The target was a cupin from Amycolatopsis.

Target sequence: AAMSVGFARYGKGEKNPWKMTYDEALVITSGTFTVEGPSGSVTARAGEVIYLRSGTEVVYAADEDTELVYVTYPHWLAATESSVEAHRLGDFHEA

Starting binder, a nanobody (VHH), numbered sequentially along the chain: DVQLVESGGGLVQPGGSLRLSCAASGDISSFVGLGWYRQAPGKQRELVATIIDNGDIVYADSVKGRFTISRDNAKNTVYLQMNSLRPEDTAVYYCNAIKELRLPQVKRYWGQGTLVTVSS

Predicted structure:
Amino acid sequence: AAMSVGFARYGKGEKNPWKMTYDEALVITSGTFTVEGPSGSVTARAGEVIYLRSGTEVVYAADEDTELVYVTYPHWLAATESSVEAHRLGDFHEA
Amino acid sequence: DVQLVESGGGLVQPGGSLRLSCAASGDISSFVGLGWYRQAPGKQRELVATIIDNGDIVYADSVKGRFTISRDNAKNTVYLQMNSLRPEDTAVYYCNAIKELRLPQVKRYWGQGTLVTVSS
Repeated sequence: AAMSVGFARYGKGEKNPWKMTYDEALVITSGTFTVEGPSGSVTARAGEVIYLRSGTEVVYAADEDTELVYVTYPHWLAATESSVEAHRLGDFHEA
Repeated sequence: DVQLVESGGGLVQPGGSLRLSCAASGDISSFVGLGWYRQAPGKQRELVATIIDNGDIVYADSVKGRFTISRDNAKNTVYLQMNSLRPEDTAVYYCNAIKELRLPQVKRYWGQGTLVTVSS
């Protein structure tokens, strides 16, 4: 299995519920980003990192317009497609 | 605008083989995944096989060792070679492509499906 690395931009106020099927580091390069989890929330600004473990149910929340680098292990698509959580990706079920 | 067109379905006896093709066209340069799902009557759609943009391949456990996914980048076509077919492989097979929008958000694209029937 291999890691994935990518960039993302989020608009202020955007929230995205998710369930982790991979481990993830979020490196904040601009703005303020919060991950809400069952044990509470973690907020990071530019130069700070958020680490998320597989199995955690979260909400990604952009407190400001935010840019970040994500790093996942394994690749987020490979992990999610091979899991019971695949239905969370896009328009999974044809109507 | 993305189009996925499957072909190669049909009726085959148990133990037989089929090769499915999915030709992709349109704005396809940014797919992170391209592969196959299937749906049997009365069941939910399930993964069969997907090629990830980093070259990794994911197979459902039920098809490992029997099915092989491959891609011809020059033709923008993904193939599913299905060997040692069983009656439980009977389903409509759908080509599926995934674009990353902004994690965790993605866009999935689906073909119209091609029917595979495995029956003696």

All structures and binding outcomes described here were estimated by computation, and none has been measured.

With asparagine 54 changed to proline and isoleucine 98 to valine, the predicted hold of the binder on the target loosened. Asn54, in CDR2, had only grazed the target's Ala2 and His75, and proline made no lasting contact. Val98, in CDR3, still lay against the target's Leu77, as isoleucine had. The shorter side chain may have covered that leucine less well, or proline may have constrained CDR2, but the effects could not be separated. The starting design remained the best design so far.

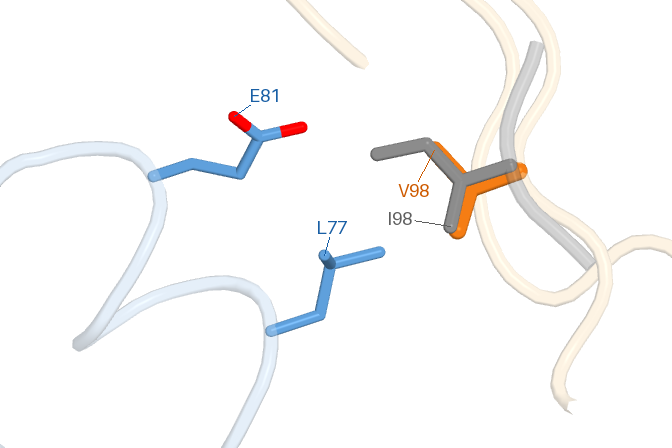
Isoleucine 98 to valine beside the target's Leu77 and Glu81, with the old side chain in gray, the new one in orange and target residues in blue. Dashes in these pictures mark polar contacts in a single prediction; the text follows the consensus of the predictions, so the two can differ.

The variant with valine 106 changed to serine and arginine 108 to asparagine, both in CDR3, was predicted to bind less tightly than the best design so far. Val106 had rested against the target's Trp76 and Leu89, while Arg108 had formed a salt bridge with the target's Glu81. Both new residues lay against the target's Phe92 and made backbone hydrogen bonds with its His93, but the valine's contacts and the salt bridge were gone. The new bonds apparently did not compensate, and neither substitution was kept.

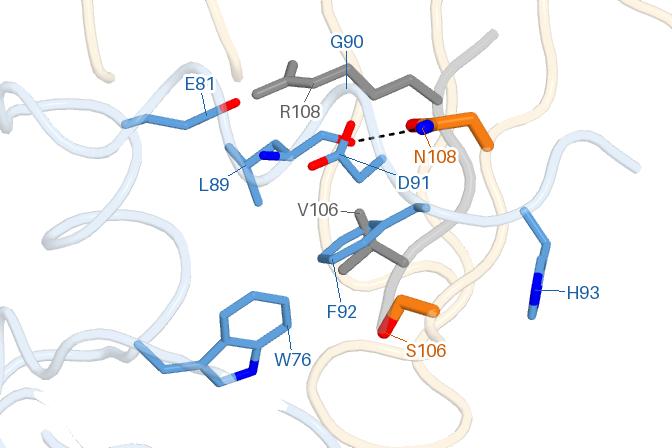
Arginine 108 to asparagine and valine 106 to serine, with the target's Trp76, Glu81, Leu89, Phe92 and His93.

Changing aspartate 56 to valine, asparagine 96 to histidine and glutamate 100 to tyrosine appeared highly unfavorable to predicted binding. The complex could no longer be modelled with confidence. Of the original residues, only Glu100 in CDR3 had been closely engaged, hydrogen bonding to the target's Tyr70 and lying against both that ring and Trp76. A bulky tyrosine might not have fitted there, although either of the other substitutions could have been responsible. All three were discarded.

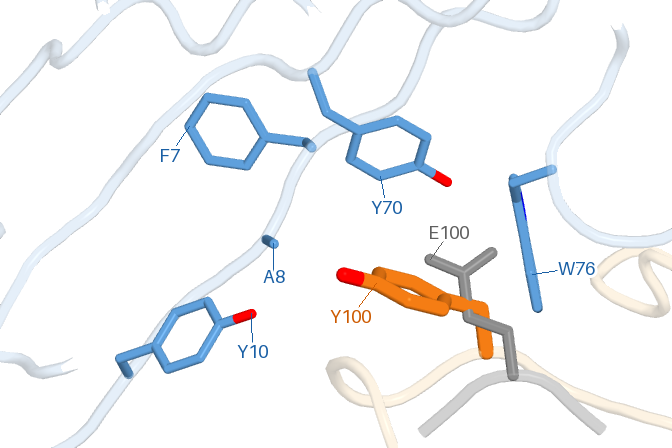
Glutamate 100 to tyrosine, with the target's Tyr10, Tyr70 and Trp76.

With arginine 102 changed to lysine, the computed hold on the target was essentially unchanged. Arg102, in CDR3, had lain along the target's Arg9, Tyr10 and Glu14 and formed a salt bridge with Glu14. Lysine lost the contact with Arg9 but preserved the rest, suggesting that either long, positively charged side chain could serve here. The substitution offered no clear advantage and was not adopted.

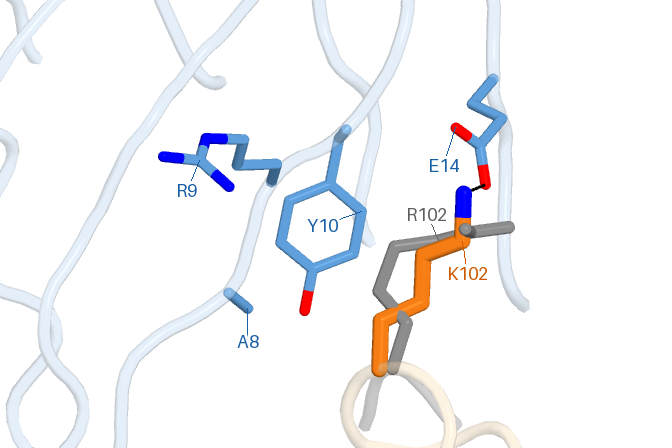
Arginine 102 to lysine, with the target's Arg9, Tyr10 and Glu14.

The variant combining glycine 33 to methionine with arginine 108 to serine was predicted to bind far less tightly than the best design so far. No reliable binding arrangement emerged. Gly33, in CDR1, had been at the fringe of the target's Leu77, where a methionine might have lacked room. Serine was too short to reproduce the reach of Arg108 to the target's Glu81 and to the backbone of Ala86 and Leu89. Either change could have contributed, and both were dropped.

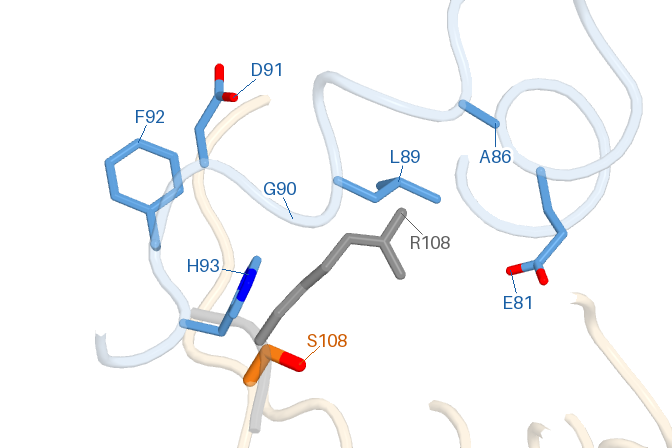
Arginine 108 to serine, with the target's Glu81, Ala86, Leu89 and Phe92.

Changing asparagine 54 to tryptophan, lysine 107 to arginine and arginine 108 to serine seemed strongly detrimental to predicted binding. The model again could not place the binder confidently. Lys107, in CDR3, had formed a salt bridge with the target's Asp91, which arginine could in principle have maintained, while tryptophan added considerable bulk to CDR2. Serine 108 was shared with the preceding variant, making it a plausible cause, though it was never tested alone. The starting design was retained.

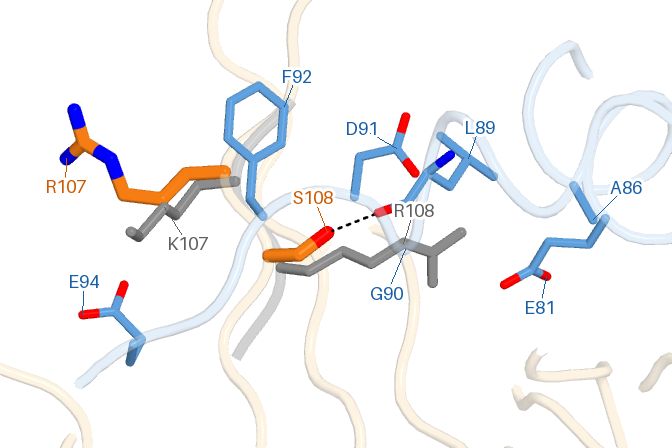
Arginine 108 to serine and lysine 107 to arginine, with the target's Glu81, Leu89, Asp91 and Phe92.

With arginine 102 changed to phenylalanine, the modelled grip on the target weakened. The ring touched the target's Glu14 but could not form a salt bridge with it, and the contacts with Arg9 and Tyr10 disappeared. Since lysine had been tolerated, the likely cost was the loss of charge pairing together with the contact on Tyr10. Arginine stayed in place.

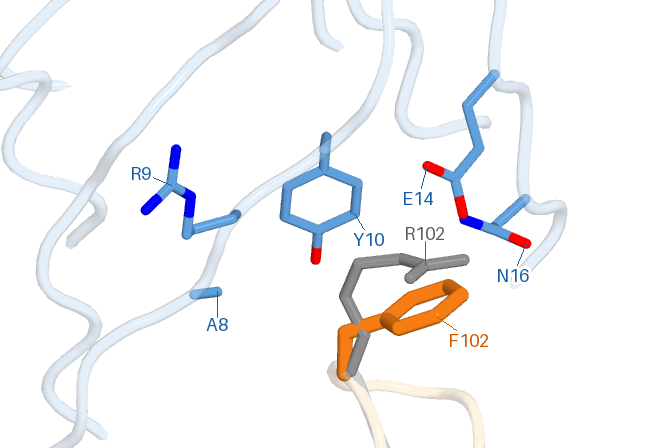
Arginine 102 to phenylalanine, with the target's Arg9, Tyr10 and Glu14.

The variant carrying arginine 102 to lysine, valine 106 to leucine and arginine 108 to asparagine had a lower predicted affinity than the best design so far. Lys102 kept the salt bridge to the target's Glu14. Leu106 reached the target's Trp76 but not Leu89, and Asn108 held only a hydrogen bond to the backbone of Leu89. The binder's framework residues Tyr37 and Trp110 also lost contacts with the target's Phe92 and Asp91, respectively. Because lysine alone had been neutral, the changes at 106 and 108 were the likelier causes. None was carried forward.

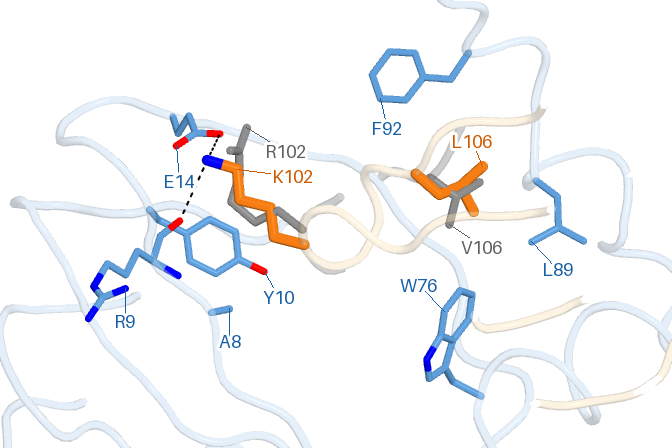
Arginine 102 to lysine and valine 106 to leucine, with the target's Tyr10, Glu14, Trp76 and Leu89.

Changing asparagine 54 to glutamate appeared inconsequential for predicted binding. Asparagine had scarcely met the target's Ala2 and His75, and glutamate found no stable partner. Small gains and losses elsewhere seemed to balance. In this setting position 54 evidently contributed little, and the starting design remained the best design so far.

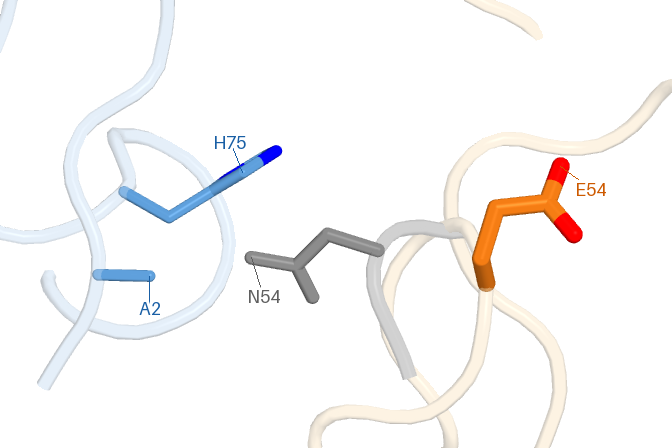
Asparagine 54 to glutamate, with the target's Ala2 and His75.

With isoleucine 52 changed to alanine, the predicted hold on the target tightened. Ile52, in CDR2, had pressed against the target's His75 and the helical residues Leu77 and Ala78, whereas alanine touched only His75. Nearby, however, the binder's Thr50 gained a hydrogen bond to the target's Glu81, and Asn54 now bonded to the backbone of the target's Ala2 and Met3. Removing bulk may have let CDR2 settle more closely, outweighing the lost packing and the loss of backbone hydrogen bonds from the binder's Arg108. This variant became the best design so far.

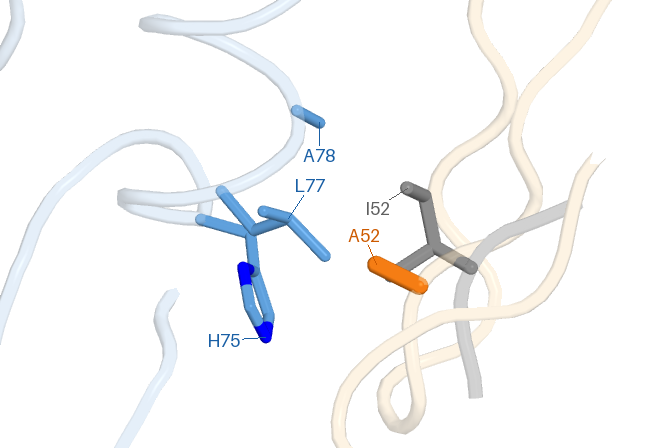
Isoleucine 52 to alanine, with the target's His75, Leu77 and Ala78.

The variant adding arginine 102 to proline was predicted to bind much less tightly than the best design so far. Proline gave up the salt bridge to the target's Glu14 and only brushed Arg9. The neighboring binder residue, Leu103, lost its backbone hydrogen bond to the target's Tyr10 and its packing against Tyr70 and Trp76, although it now lay against Tyr10. Proline restricts the backbone, and with leucine beside it the loop apparently shifted out of position. The design with Ala52 alone was retained.

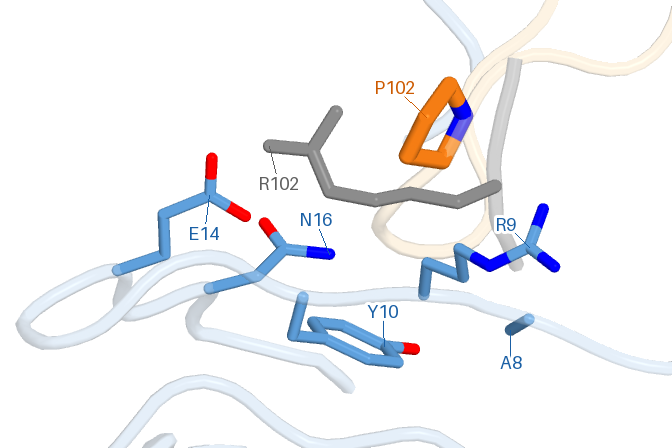
Arginine 102 to proline, with the target's Arg9, Tyr10 and Glu14.

Changing arginine 102 to proline together with leucine 103 to histidine seemed favorable to predicted binding. Pro102 now rested on the target's Tyr10. His103 preserved the backbone hydrogen bond to Tyr10 and the packing on the target's Tyr70 and Trp76, and although it left Tyr60, it added a hydrogen bond to Glu24. The binder's Pro104 also reached Trp76. Histidine offers both a flat ring and polar nitrogens, which plausibly suited aromatic surroundings containing a carboxylate. It turned a damaging proline variant into an improved one, though whether histidine needed the proline was untested. Both substitutions joined Ala52 in the best design so far.

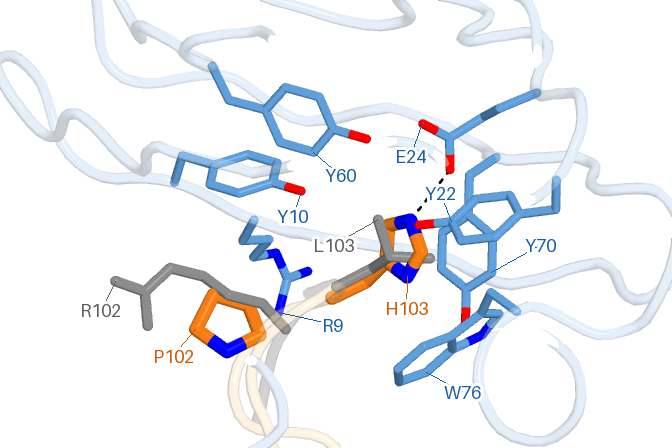
Leucine 103 to histidine and arginine 102 to proline, with the target's Tyr10, Glu24, Tyr70 and Trp76.

With aspartate 53 changed to isoleucine and proline 102 to phenylalanine, the computed hold on the target loosened sharply. Asp53, in CDR2, had hydrogen bonded to the target's His75, which the nonpolar isoleucine side chain could not do. Phe102 lost the contact with the target's Tyr10, as it had in the earlier phenylalanine variant, and the binder's Pro104 came away from the target's Trp76. Both loops thus lost contacts, leaving the share of each substitution uncertain. Neither was kept.

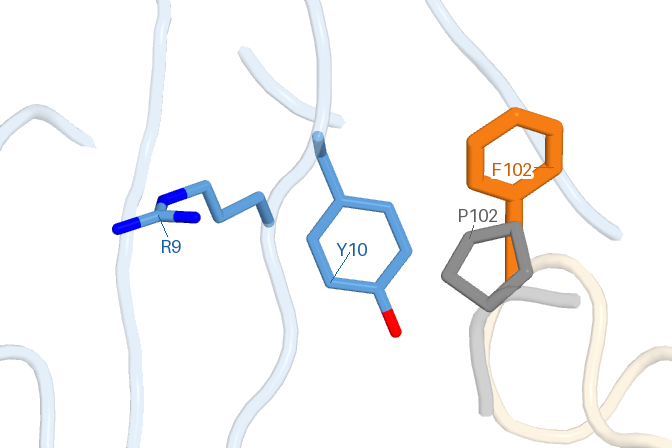
Proline 102 to phenylalanine, with the target's Arg9 and Tyr10.

The variant with proline 104 changed to lysine and glutamine 105 to leucine was expected to bind far more weakly than the best design so far. Pro104 had nestled among the target's Trp18, Tyr60 and Trp76, and Gln105 had hydrogen bonded to its Asn16. Lysine left Tyr60 and formed a salt bridge with the target's Glu24, while leucine made no persistent contact. The binder's His103 lost its packing on Trp76 and moved its backbone hydrogen bond from the target's Tyr10 to Asn16. The new salt bridge apparently could not offset this rearrangement of CDR3, and the pair was discarded.

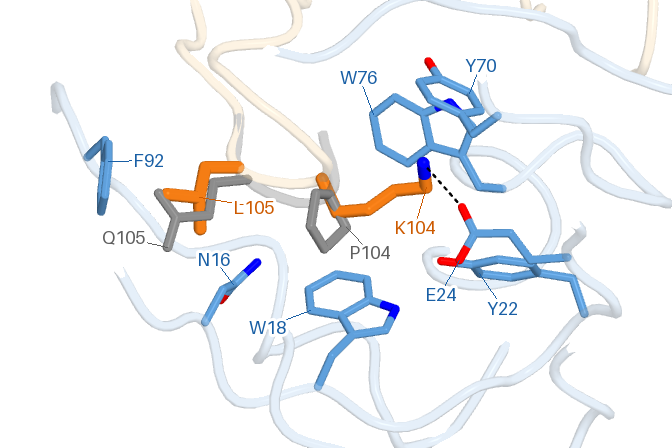
Proline 104 to lysine and glutamine 105 to leucine, with the target's Asn16, Trp18, Glu24 and Trp76.

Changing asparagine 54 to alanine, glutamate 100 to aspartate and histidine 103 to aspartate appeared very unfavorable to predicted binding. No trustworthy model of the complex resulted. Alanine removed an amide from a position that by now bonded to the target's Ala2 and Met3, and the shorter Asp100 may have fallen short of the target's Tyr70. Asp103 would have placed a negative charge near the target's Glu24, inviting repulsion. These explanations could not be distinguished, and the best design so far was unchanged.

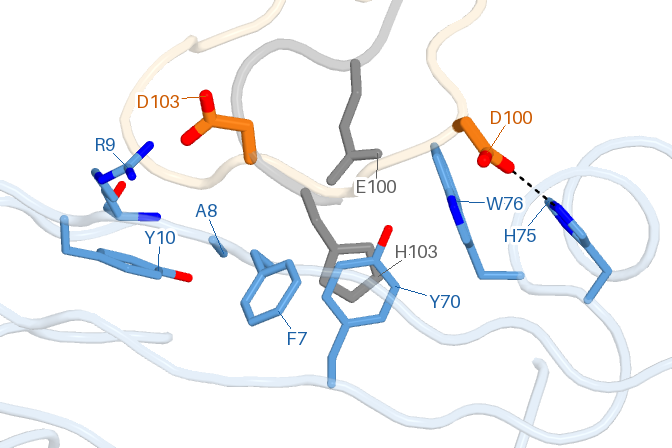
Histidine 103 to aspartate and glutamate 100 to aspartate, with the target's Tyr10, Tyr70 and Trp76.

With serine 30 changed to arginine, alanine 52 to valine and arginine 108 to histidine, the predicted hold on the target strengthened. Position 30, in CDR1, had no regular contact before or after. Val52 recovered the packing on the target's Leu77 and Ala78, and the binder's Val32 regained Leu77, while the CDR2 hydrogen bonds survived. Valine may therefore have offered a useful size between alanine and isoleucine. His108 exchanged the salt bridge with the target's Glu81 for a hydrogen bond to the backbone of Leu89, showing that this bridge was dispensable in this setting. No single substitution could be credited, and all three were kept.

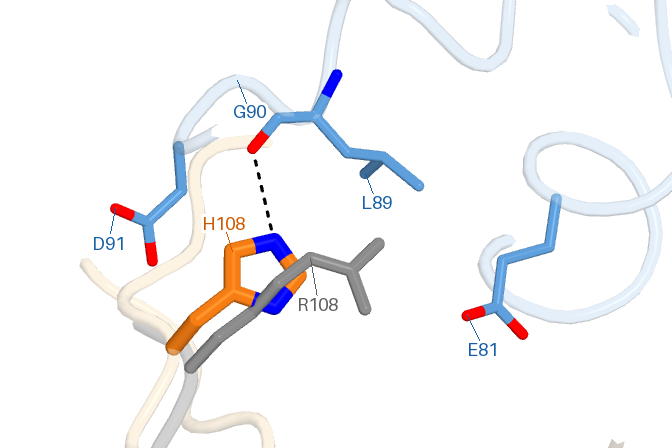
Arginine 108 to histidine, with the target's Glu81, Leu89 and Asp91.

This last variant was the best design overall, with a confidently modelled interface and far stronger predicted binding than the start. It differed from the starting binder by Arg30, Val52, Pro102, His103 and His108.

Final sequence: DVQLVESGGGLVQPGGSLRLSCAASGDISRFVGLGWYRQAPGKQRELVATIVDNGDIVYADSVKGRFTISRDNAKNTVYLQMNSLRPEDTAVYYCNAIKELPHPQVKHYWGQGTLVTVSS

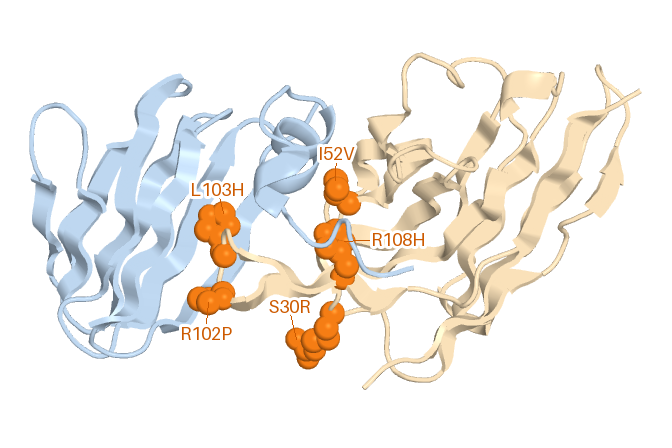
The whole final complex, with the target in pale blue, the binder in pale orange and the side chains that differ from the start as orange spheres.

Taken together, the predictions favored a binder that covered the target's Trp76 and Leu77 with compact nonpolar side chains, supplied by Val32, Ile98, Pro104 and Val106, and surrounded them with well-placed polar groups. In CDR3, the favored arrangement had Glu100 bonding to the target's Tyr70, Pro102 on Tyr10, His103 reaching Glu24 and Gln105 bonding to Asn16. In CDR2, it had a residue smaller than isoleucine at 52, with Asp53 meeting the target's His75 and Asn54 the backbone of Ala2 and Met3. The target's Glu81 was served by hydrogen bonds from the binder's Tyr37 and Thr50.

The predictions disfavored phenylalanine at binder position 102, and proline there while 103 remained leucine, a setting in which arginine or lysine did better. Variants with serine or asparagine at 108, or with replacements at 100, 104, 105 or 106, also fared worse, although each carried several substitutions. Above all, the predictions favored keeping CDR3 seated against the target's Tyr10, Tyr70 and Trp76 over gaining an isolated salt bridge.